Student: The target is the bacterial UPF0235 protein SE16_03750, possibly just one domain of it: MMDLPFARSDGDGVLLTVHVQPRAARTQVAGVHGDALKIRLNAPPVDGRANDALCAFLAEMFGVPRRAVEIVQGDTARRKIVRIEGVTLQDVGNCLA

The starting design is an 86-residue minibinder: SEIEEVIEEFREYYINYLEKAEKYLAKALKRIDVAALLKKLKSMNEEEYQDFHDEVYEEILKEGGSEKVANAADSLLYLYYLIAHQ

Here is the predicted structure of the unmutated complex.
Amino acid sequence: MMDLPFARSDGDGVLLTVHVQPRAARTQVAGVHGDALKIRLNAPPVDGRANDALCAFLAEMFGVPRRAVEIVQGDTARRKIVRIEGVTLQDVGNCLA
Amino acid sequence: SEIEEVIEEFREYYINYLEKAEKYLAKALKRIDVAALLKKLKSMNEEEYQDFHDEVYEEILKEGGSEKVANAADSLLYLYYLIAHQ
């Protein structure tokens, strides 16, 4: 199970290191590589559409409001750090098991 | 068509990067000719393509291409993929 190299606690939430792949056929988690959670997005990387898709996907996955999900680093890069408020590392492990 | 949609997106967002995108894409693909590229892409299922185009994107960044150039090149690669599967 539960080696989560892509996640760490941050106050009342977590920080996820993600690697985003836009223009995918389906939005889905596509595994773990190194210290990043690979996420494929069915969205083009224009006008913030990929970022919106990422935040919506994570919000739905963890059952939190969209406003609880924020890209805190890497807004224009495929490697990003995302903060999710109101989620624990155990929640992350359980959702991704 | 989806091909037409991707062409219009490229024109709107990436046209100023076309020359660099073509250069970096060709380098990342080891200057494969177009016919060989189309045959290679036609042989891929969707999952294989997802891994492939992510690898190409990362190679372009590794070789010094900007995020914008790499995204433009990825859009060109996707056009080739759509053409190969027409």
């Amino acid at each position: 199970m539960m080696d989560l190299p892509f996640a760490r606690s941050d106050g009342d939430g977590v920080l996820l290191t993600v690697h985003v792949q836009p223009r995918a056929a389906r939005t889905q988690v596509a595994g773990v590589h190194g210290d990043a959670l690979k996420i494929r997005l069915n969205a083009p990387p224009v006008d913030g559409r990929a970022n919106d898709a990422l935040c919506a996907f994570l919000a739905e996955m963890f059952g939190v409001p969209r406003r609880a999900v924020e890209i805190v680093q890497g807004d224009t890069a495929r490697r990003k750090i995302v903060r999710i408020e109101g989620v624990t590392l155990q929640d992350v492990g359980n959702c991704l098991a | 068509s989806e091909i037409e949609e991707v062409i219009e997106e490229f024109r709107e967002y990436y046209i100023n990067y076309l020359e660099k995108a073509e250069k970096y894409l060709a380098k990342a693909l080891k200057r494969i000719d177009v016919a060989a590229l189309l045959k290679k892409l036609k042989s891929m299922n969707e999952e294989e393509y997802q891994d492939f185009h992510d690898e190409v994107y990362e190679e372009i960044l590794k070789e010094g291409g900007s995020e914008k150039v790499a995204n433009a090149a990825d859009s060109l690669l996707y056009l080739y993929y759509l053409i190969a599967h027409q």

How does it sit on the target?

Tutor: All structures and binding outcomes here are computed, with no experiments behind them. On binder helix 1, E9 pairs with target R23, while Y13 and Y14 rest against target V46. Helix 3 runs past target H19, Q21, K38 and R40, offering several acidic side chains. Helix 4 meets target P45 and A77, and its D74 forms a salt bridge with target R78. This design is our first baseline.

Student: What does Y13W do?

Tutor: The mutant is predicted to bind more weakly. Binder Y13 lies against target V46 and D47 and hydrogen-bonds to D47. Tryptophan is bulkier and lacks the hydroxyl, which may matter, but its placement is too uncertain to tell.

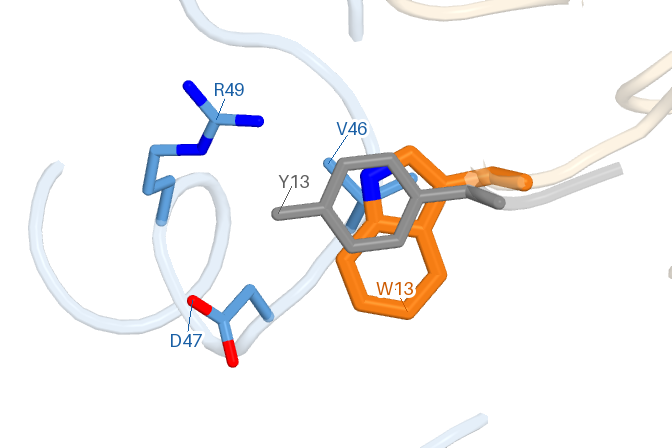
Y13W near target V46, D47 and R49, with the old side chain gray, the new one orange and target residues blue. Each close-up shows one of several predicted models, with close polar atoms joined by dashes; the text goes by what most predictions agree on, which may be fewer bonds.

Student: What about Q50L/D54E, on helix 3?

Tutor: Predicted affinity is about the same, so neither is kept. Binder L50 retains the backbone hydrogen bond with target Q21 but loses the side-chain one. E54 hydrogen-bonds to target H19 and Q21, without D54's salt bridges to target K38 and R78. Other contacts shift too, including a new bond from binder E46 to the target A25 backbone, so gains may offset losses.

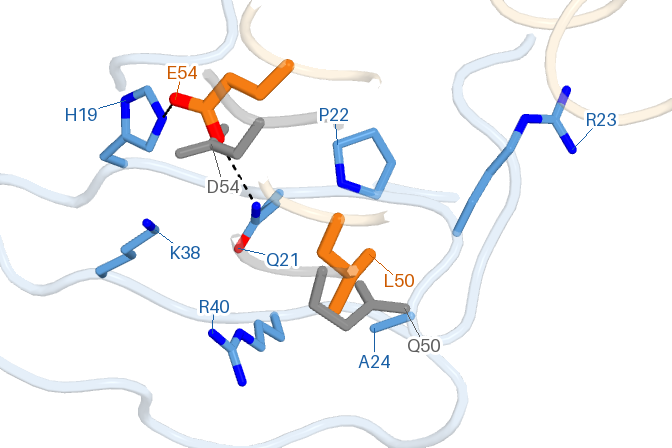
Q50L/D54E with target H19, Q21, A24, K38 and R40.

Student: And D54H/Y57E?

Tutor: Predicted affinity decreases. In the baseline, binder D54 pairs with target K38 and R78, and Y57 leans on that same arginine. Losing the charge or the ring could hurt, but the mutant has no reliable placement, and the mutations cannot be judged separately.

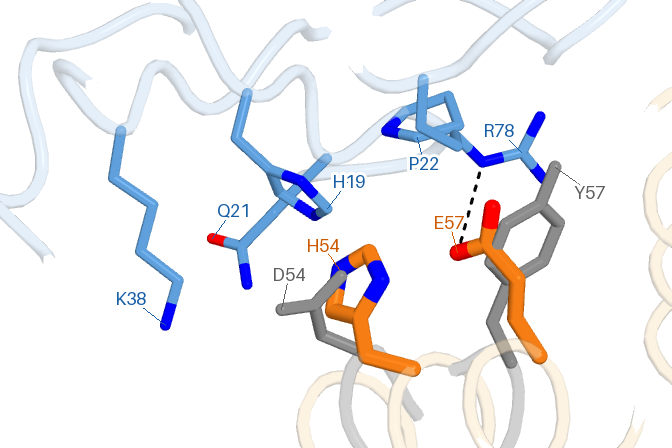
D54H/Y57E near target H19, Q21, K38 and R78.

Student: Does D51E change anything?

Tutor: Predicted binding holds level, and the baseline stays. The longer acid reaches target K38 as well as its original partner R40, while binder Q50 loses its packing against R40.

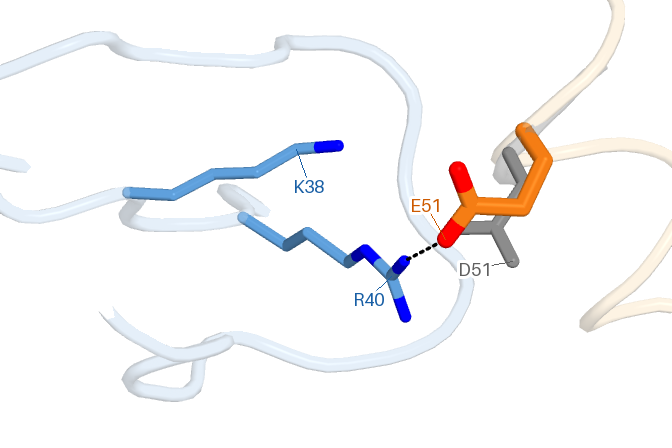
D51E beside target K38 and R40.

Student: Back on helix 1, how does Y14M fare?

Tutor: It is predicted to bind more weakly. Binder Y14 covers target V46, and a flat ring may suit that nonpolar surface better than flexible methionine. The mutant's own contacts are uncertain.

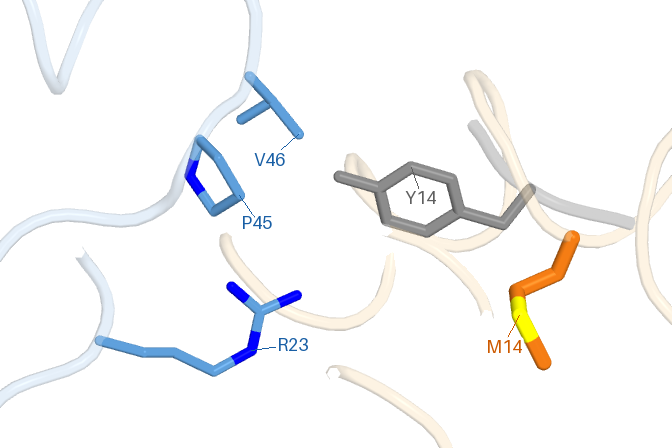
Y14M near target R23, P45 and V46.

Student: What about G65A, in a loop?

Tutor: Predicted affinity is essentially unchanged, so glycine stays. Neither residue makes lasting contact with the target.

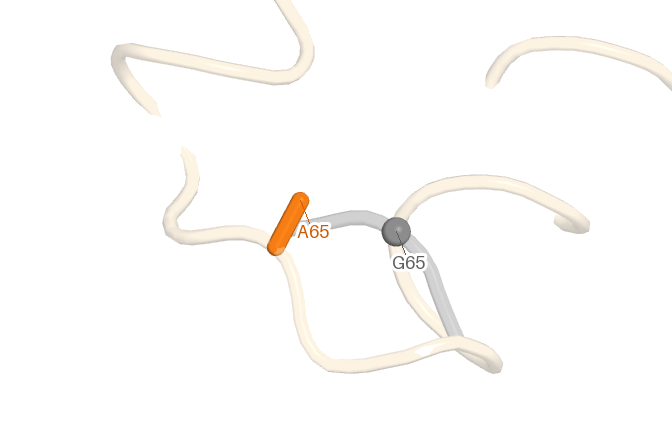
G65A, with no target residue close enough to draw.

Student: And N71T, on helix 4?

Tutor: The mutant is predicted to bind about as tightly, and is not kept. Threonine, also small and polar, sits against target P45 just as asparagine does.

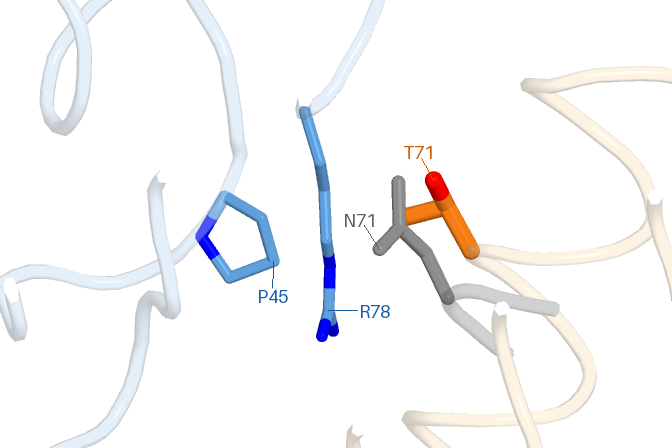
N71T beside target P45 and R78.

Student: What happens with Q50F?

Tutor: Predicted affinity decreases. Binder Q50 hydrogen-bonds to target Q21 and fits against A24 and R40. A rigid phenyl ring may be too large there, though no dependable pose confirms that.

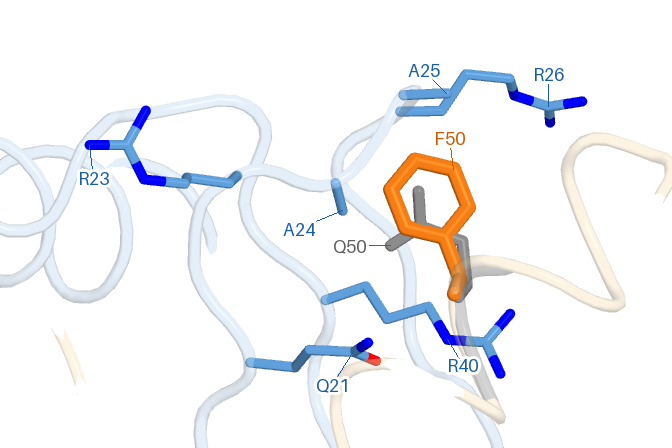
Q50F laid onto the baseline's pose, near target Q21, A24 and R40.

Student: How about E58S?

Tutor: Predicted affinity barely moves, and the baseline stands. Binder E58 touches target H19, so that contact may be dispensable, but the mutant's position on the target is in doubt.

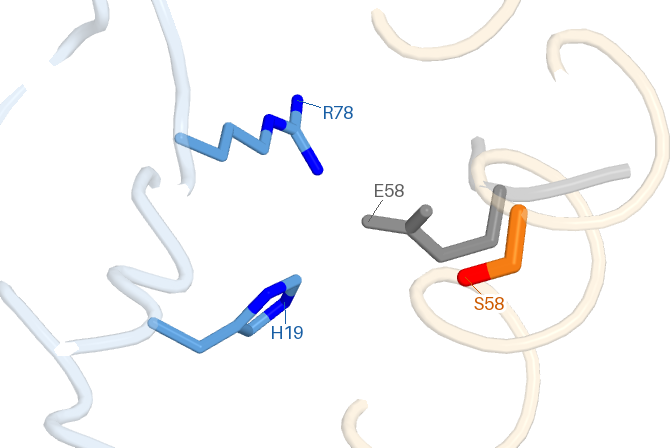
E58S near target H19 and R78.

Student: What does Q50L/Y78H give?

Tutor: It is predicted to bind far more tightly and becomes the baseline. Binder L50 keeps the packing against target A24 and R40 but gives up hydrogen bonding to Q21. On helix 4, H78 settles against target R23, which Y78 only grazes. Binder D51 and D54 now hydrogen-bond to target Q21, and binder E46 to the target A25 backbone. Meanwhile, binder H53 releases Q21 and D51 loses its bridge to R40. Neither mutation appears alone, so the credit belongs to the pair.

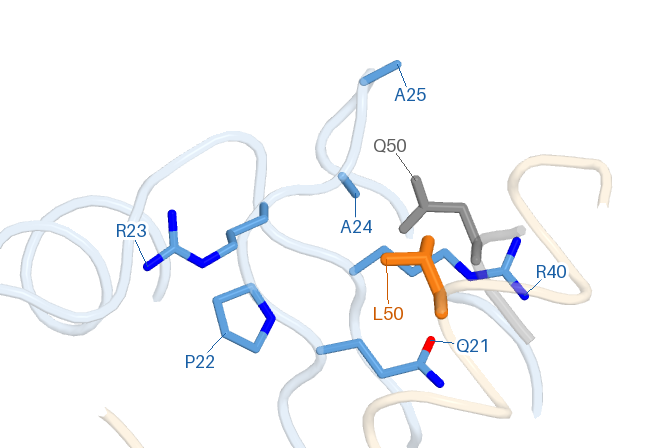
Q50L among target Q21, R23, A24, A25 and R40.

Student: From that baseline, what does S75K do?

Tutor: Predicted affinity decreases sharply. Binder S75 just brushes target R23. Lysine would bring length and positive charge near that arginine, so crowding or repulsion is plausible, although the mutant cannot be placed with confidence.

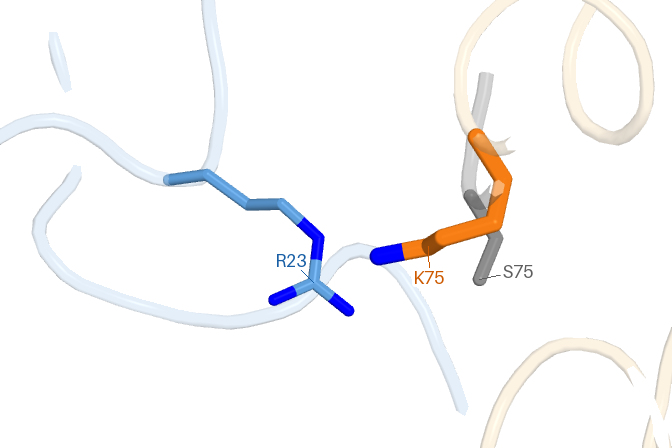
S75K beside target R23.

Student: And N71Y?

Tutor: This mutant is predicted to bind more weakly. In the current baseline, binder N71 hydrogen-bonds to target R78. Tyrosine instead lies on target P45 and bonds to the T76 backbone, while binder H53 picks up R78. These contacts do not readily explain the decline.

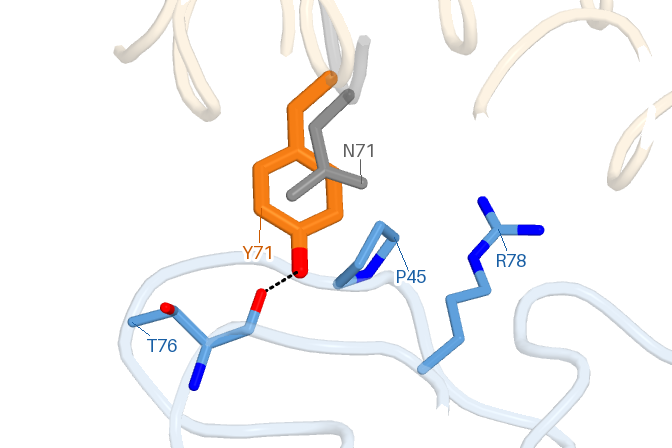
N71Y with target P45, T76 and R78.

Student: What about H53A, on helix 3?

Tutor: Predicted affinity increases, and the mutation is carried forward. Binder H53 only skims target P22 and R78, and alanine scarcely reaches target Q21. Binder D51 regains its salt bridge with target R40, though binder E9, Y14 and D54 each give up some contact. Removing a bulky, little-used side chain may let the helix seat better.

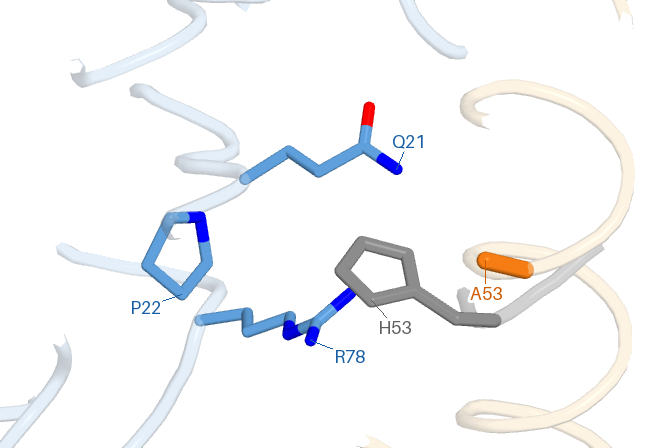
H53A near target Q21, P22 and R78.

Student: How does D54E fare by itself here?

Tutor: It is predicted to bind more tightly and joins the baseline. Like D54, binder E54 hydrogen-bonds to target H19 and pairs with R78, but it no longer rests on Q21. Binder Y14 also gains a hydrogen bond to target R23. In the earlier Q50L/D54E mutant, E54 lacks the R78 bridge, so the value of the extra reach probably depends on its neighbours.

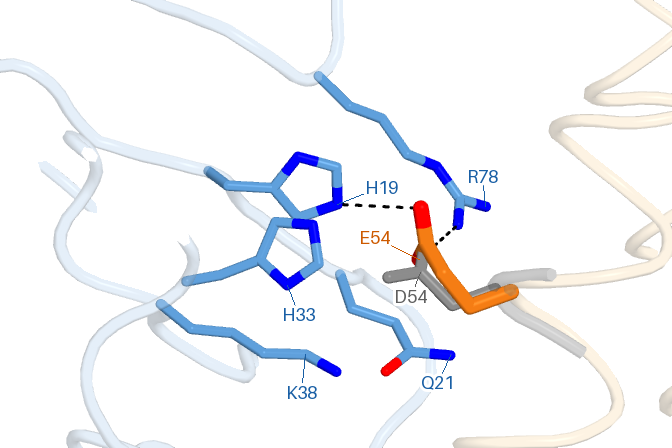
D54E with target H19, Q21, K38 and R78.

Student: What happens with L50H?

Tutor: There is a large decrease in predicted affinity. Histidine keeps the backbone bond with target Q21 and still meets A24 and R40, but loses leucine's packing against Q21. Binder E46 also detaches from target A25. Together with Q50F, this suggests that rings fit poorly here.

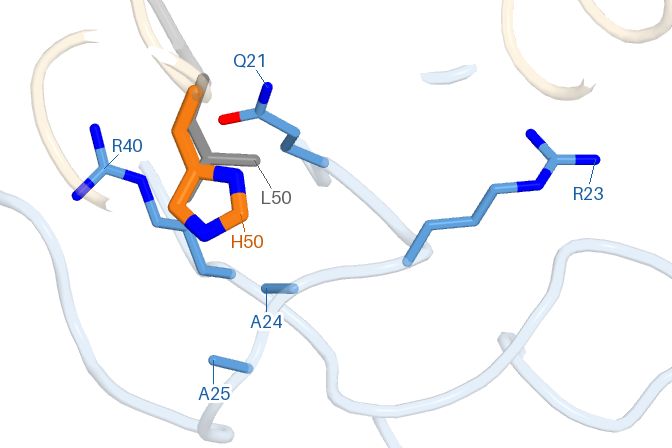
L50H among target Q21, A24, A25 and R40.

Student: And D74W, on helix 4?

Tutor: The mutant is predicted to bind far more weakly. Binder D74 forms salt bridges with target R23 and R78, whereas tryptophan merely lies against them and P22. Binder Y14 loses its bond to target R23, and binder L50 its hold on target Q21. New contacts from binder E9 and E47 apparently cannot replace an acid between the arginines.

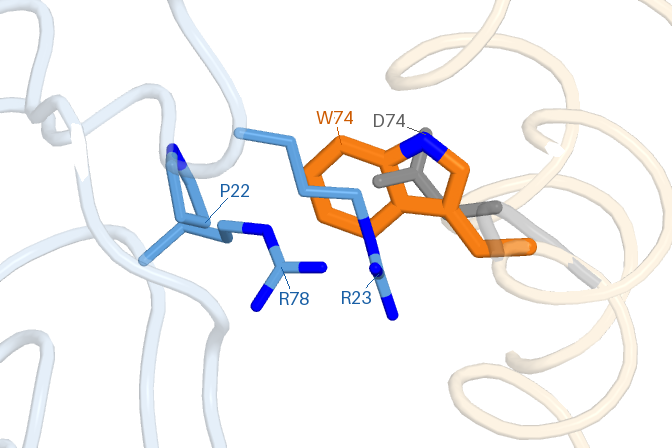
D74W near target P22, R23 and R78.

Student: What does D51I do?

Tutor: Predicted affinity stays much the same, so D51 remains. Isoleucine gives up the salt bridges to target K38 and R40 and hardly reaches the latter, and binder Y14 loses its bond to target R23. Binder E47 pairs with R40 instead, which may compensate.

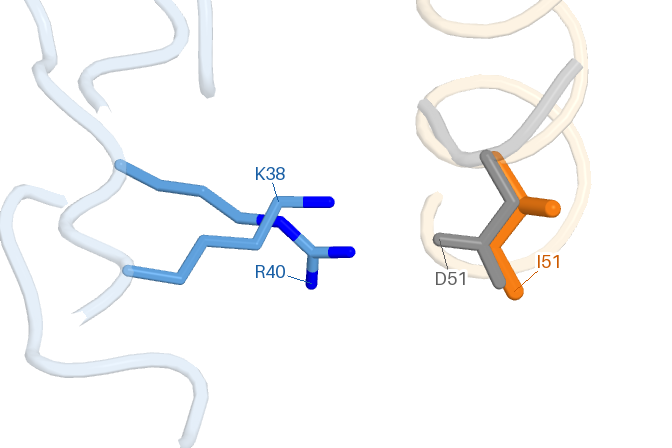
D51I beside target K38 and R40.

Student: Which design comes out best overall?

Tutor: The one carrying Q50L/H53A/D54E/Y78H. It is predicted to bind far more tightly than the start, with a confidently modelled interface.

Its sequence is: SEIEEVIEEFREYYINYLEKAEKYLAKALKRIDVAALLKKLKSMNEEEYLDFAEEVYEEILKEGGSEKVANAADSLLHLYYLIAHQ

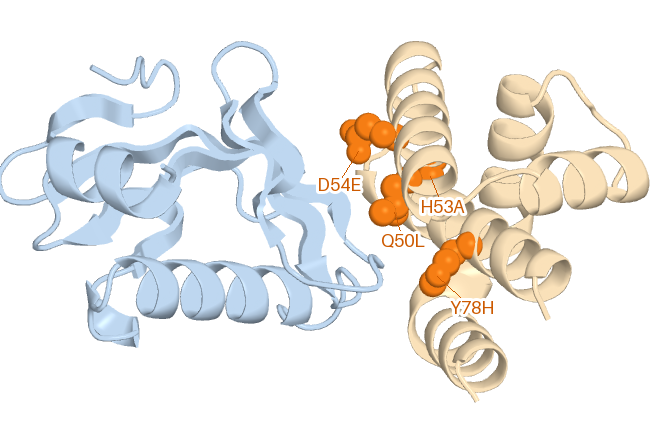
The final complex, with the target pale blue, the binder pale orange and side chains that differ from the start as orange spheres.

Student: So what does this target want from a binder?

Tutor: The predictions favor acids facing its arginines: binder D74 between target R23 and R78, E9 beside target R23, and E54 reaching target R78 and H19. Binder D51 pairs with target K38 and R40 but seems replaceable.

They also favor tyrosines at binder positions 13 and 14 over target V46. Leucine at 50, against target Q21, A24 and R40, does well together with histidine at 78, against target R23, and in that setting a small residue suits position 53. Binder E46, Y57 and E67 complete the modelled interface at target A25, R78 and A77, respectively.

The predictions disfavor rings at binder position 50, tyrosine at 71, lysine at 75 near target R23, and trading the acid at 74 for aromatic bulk.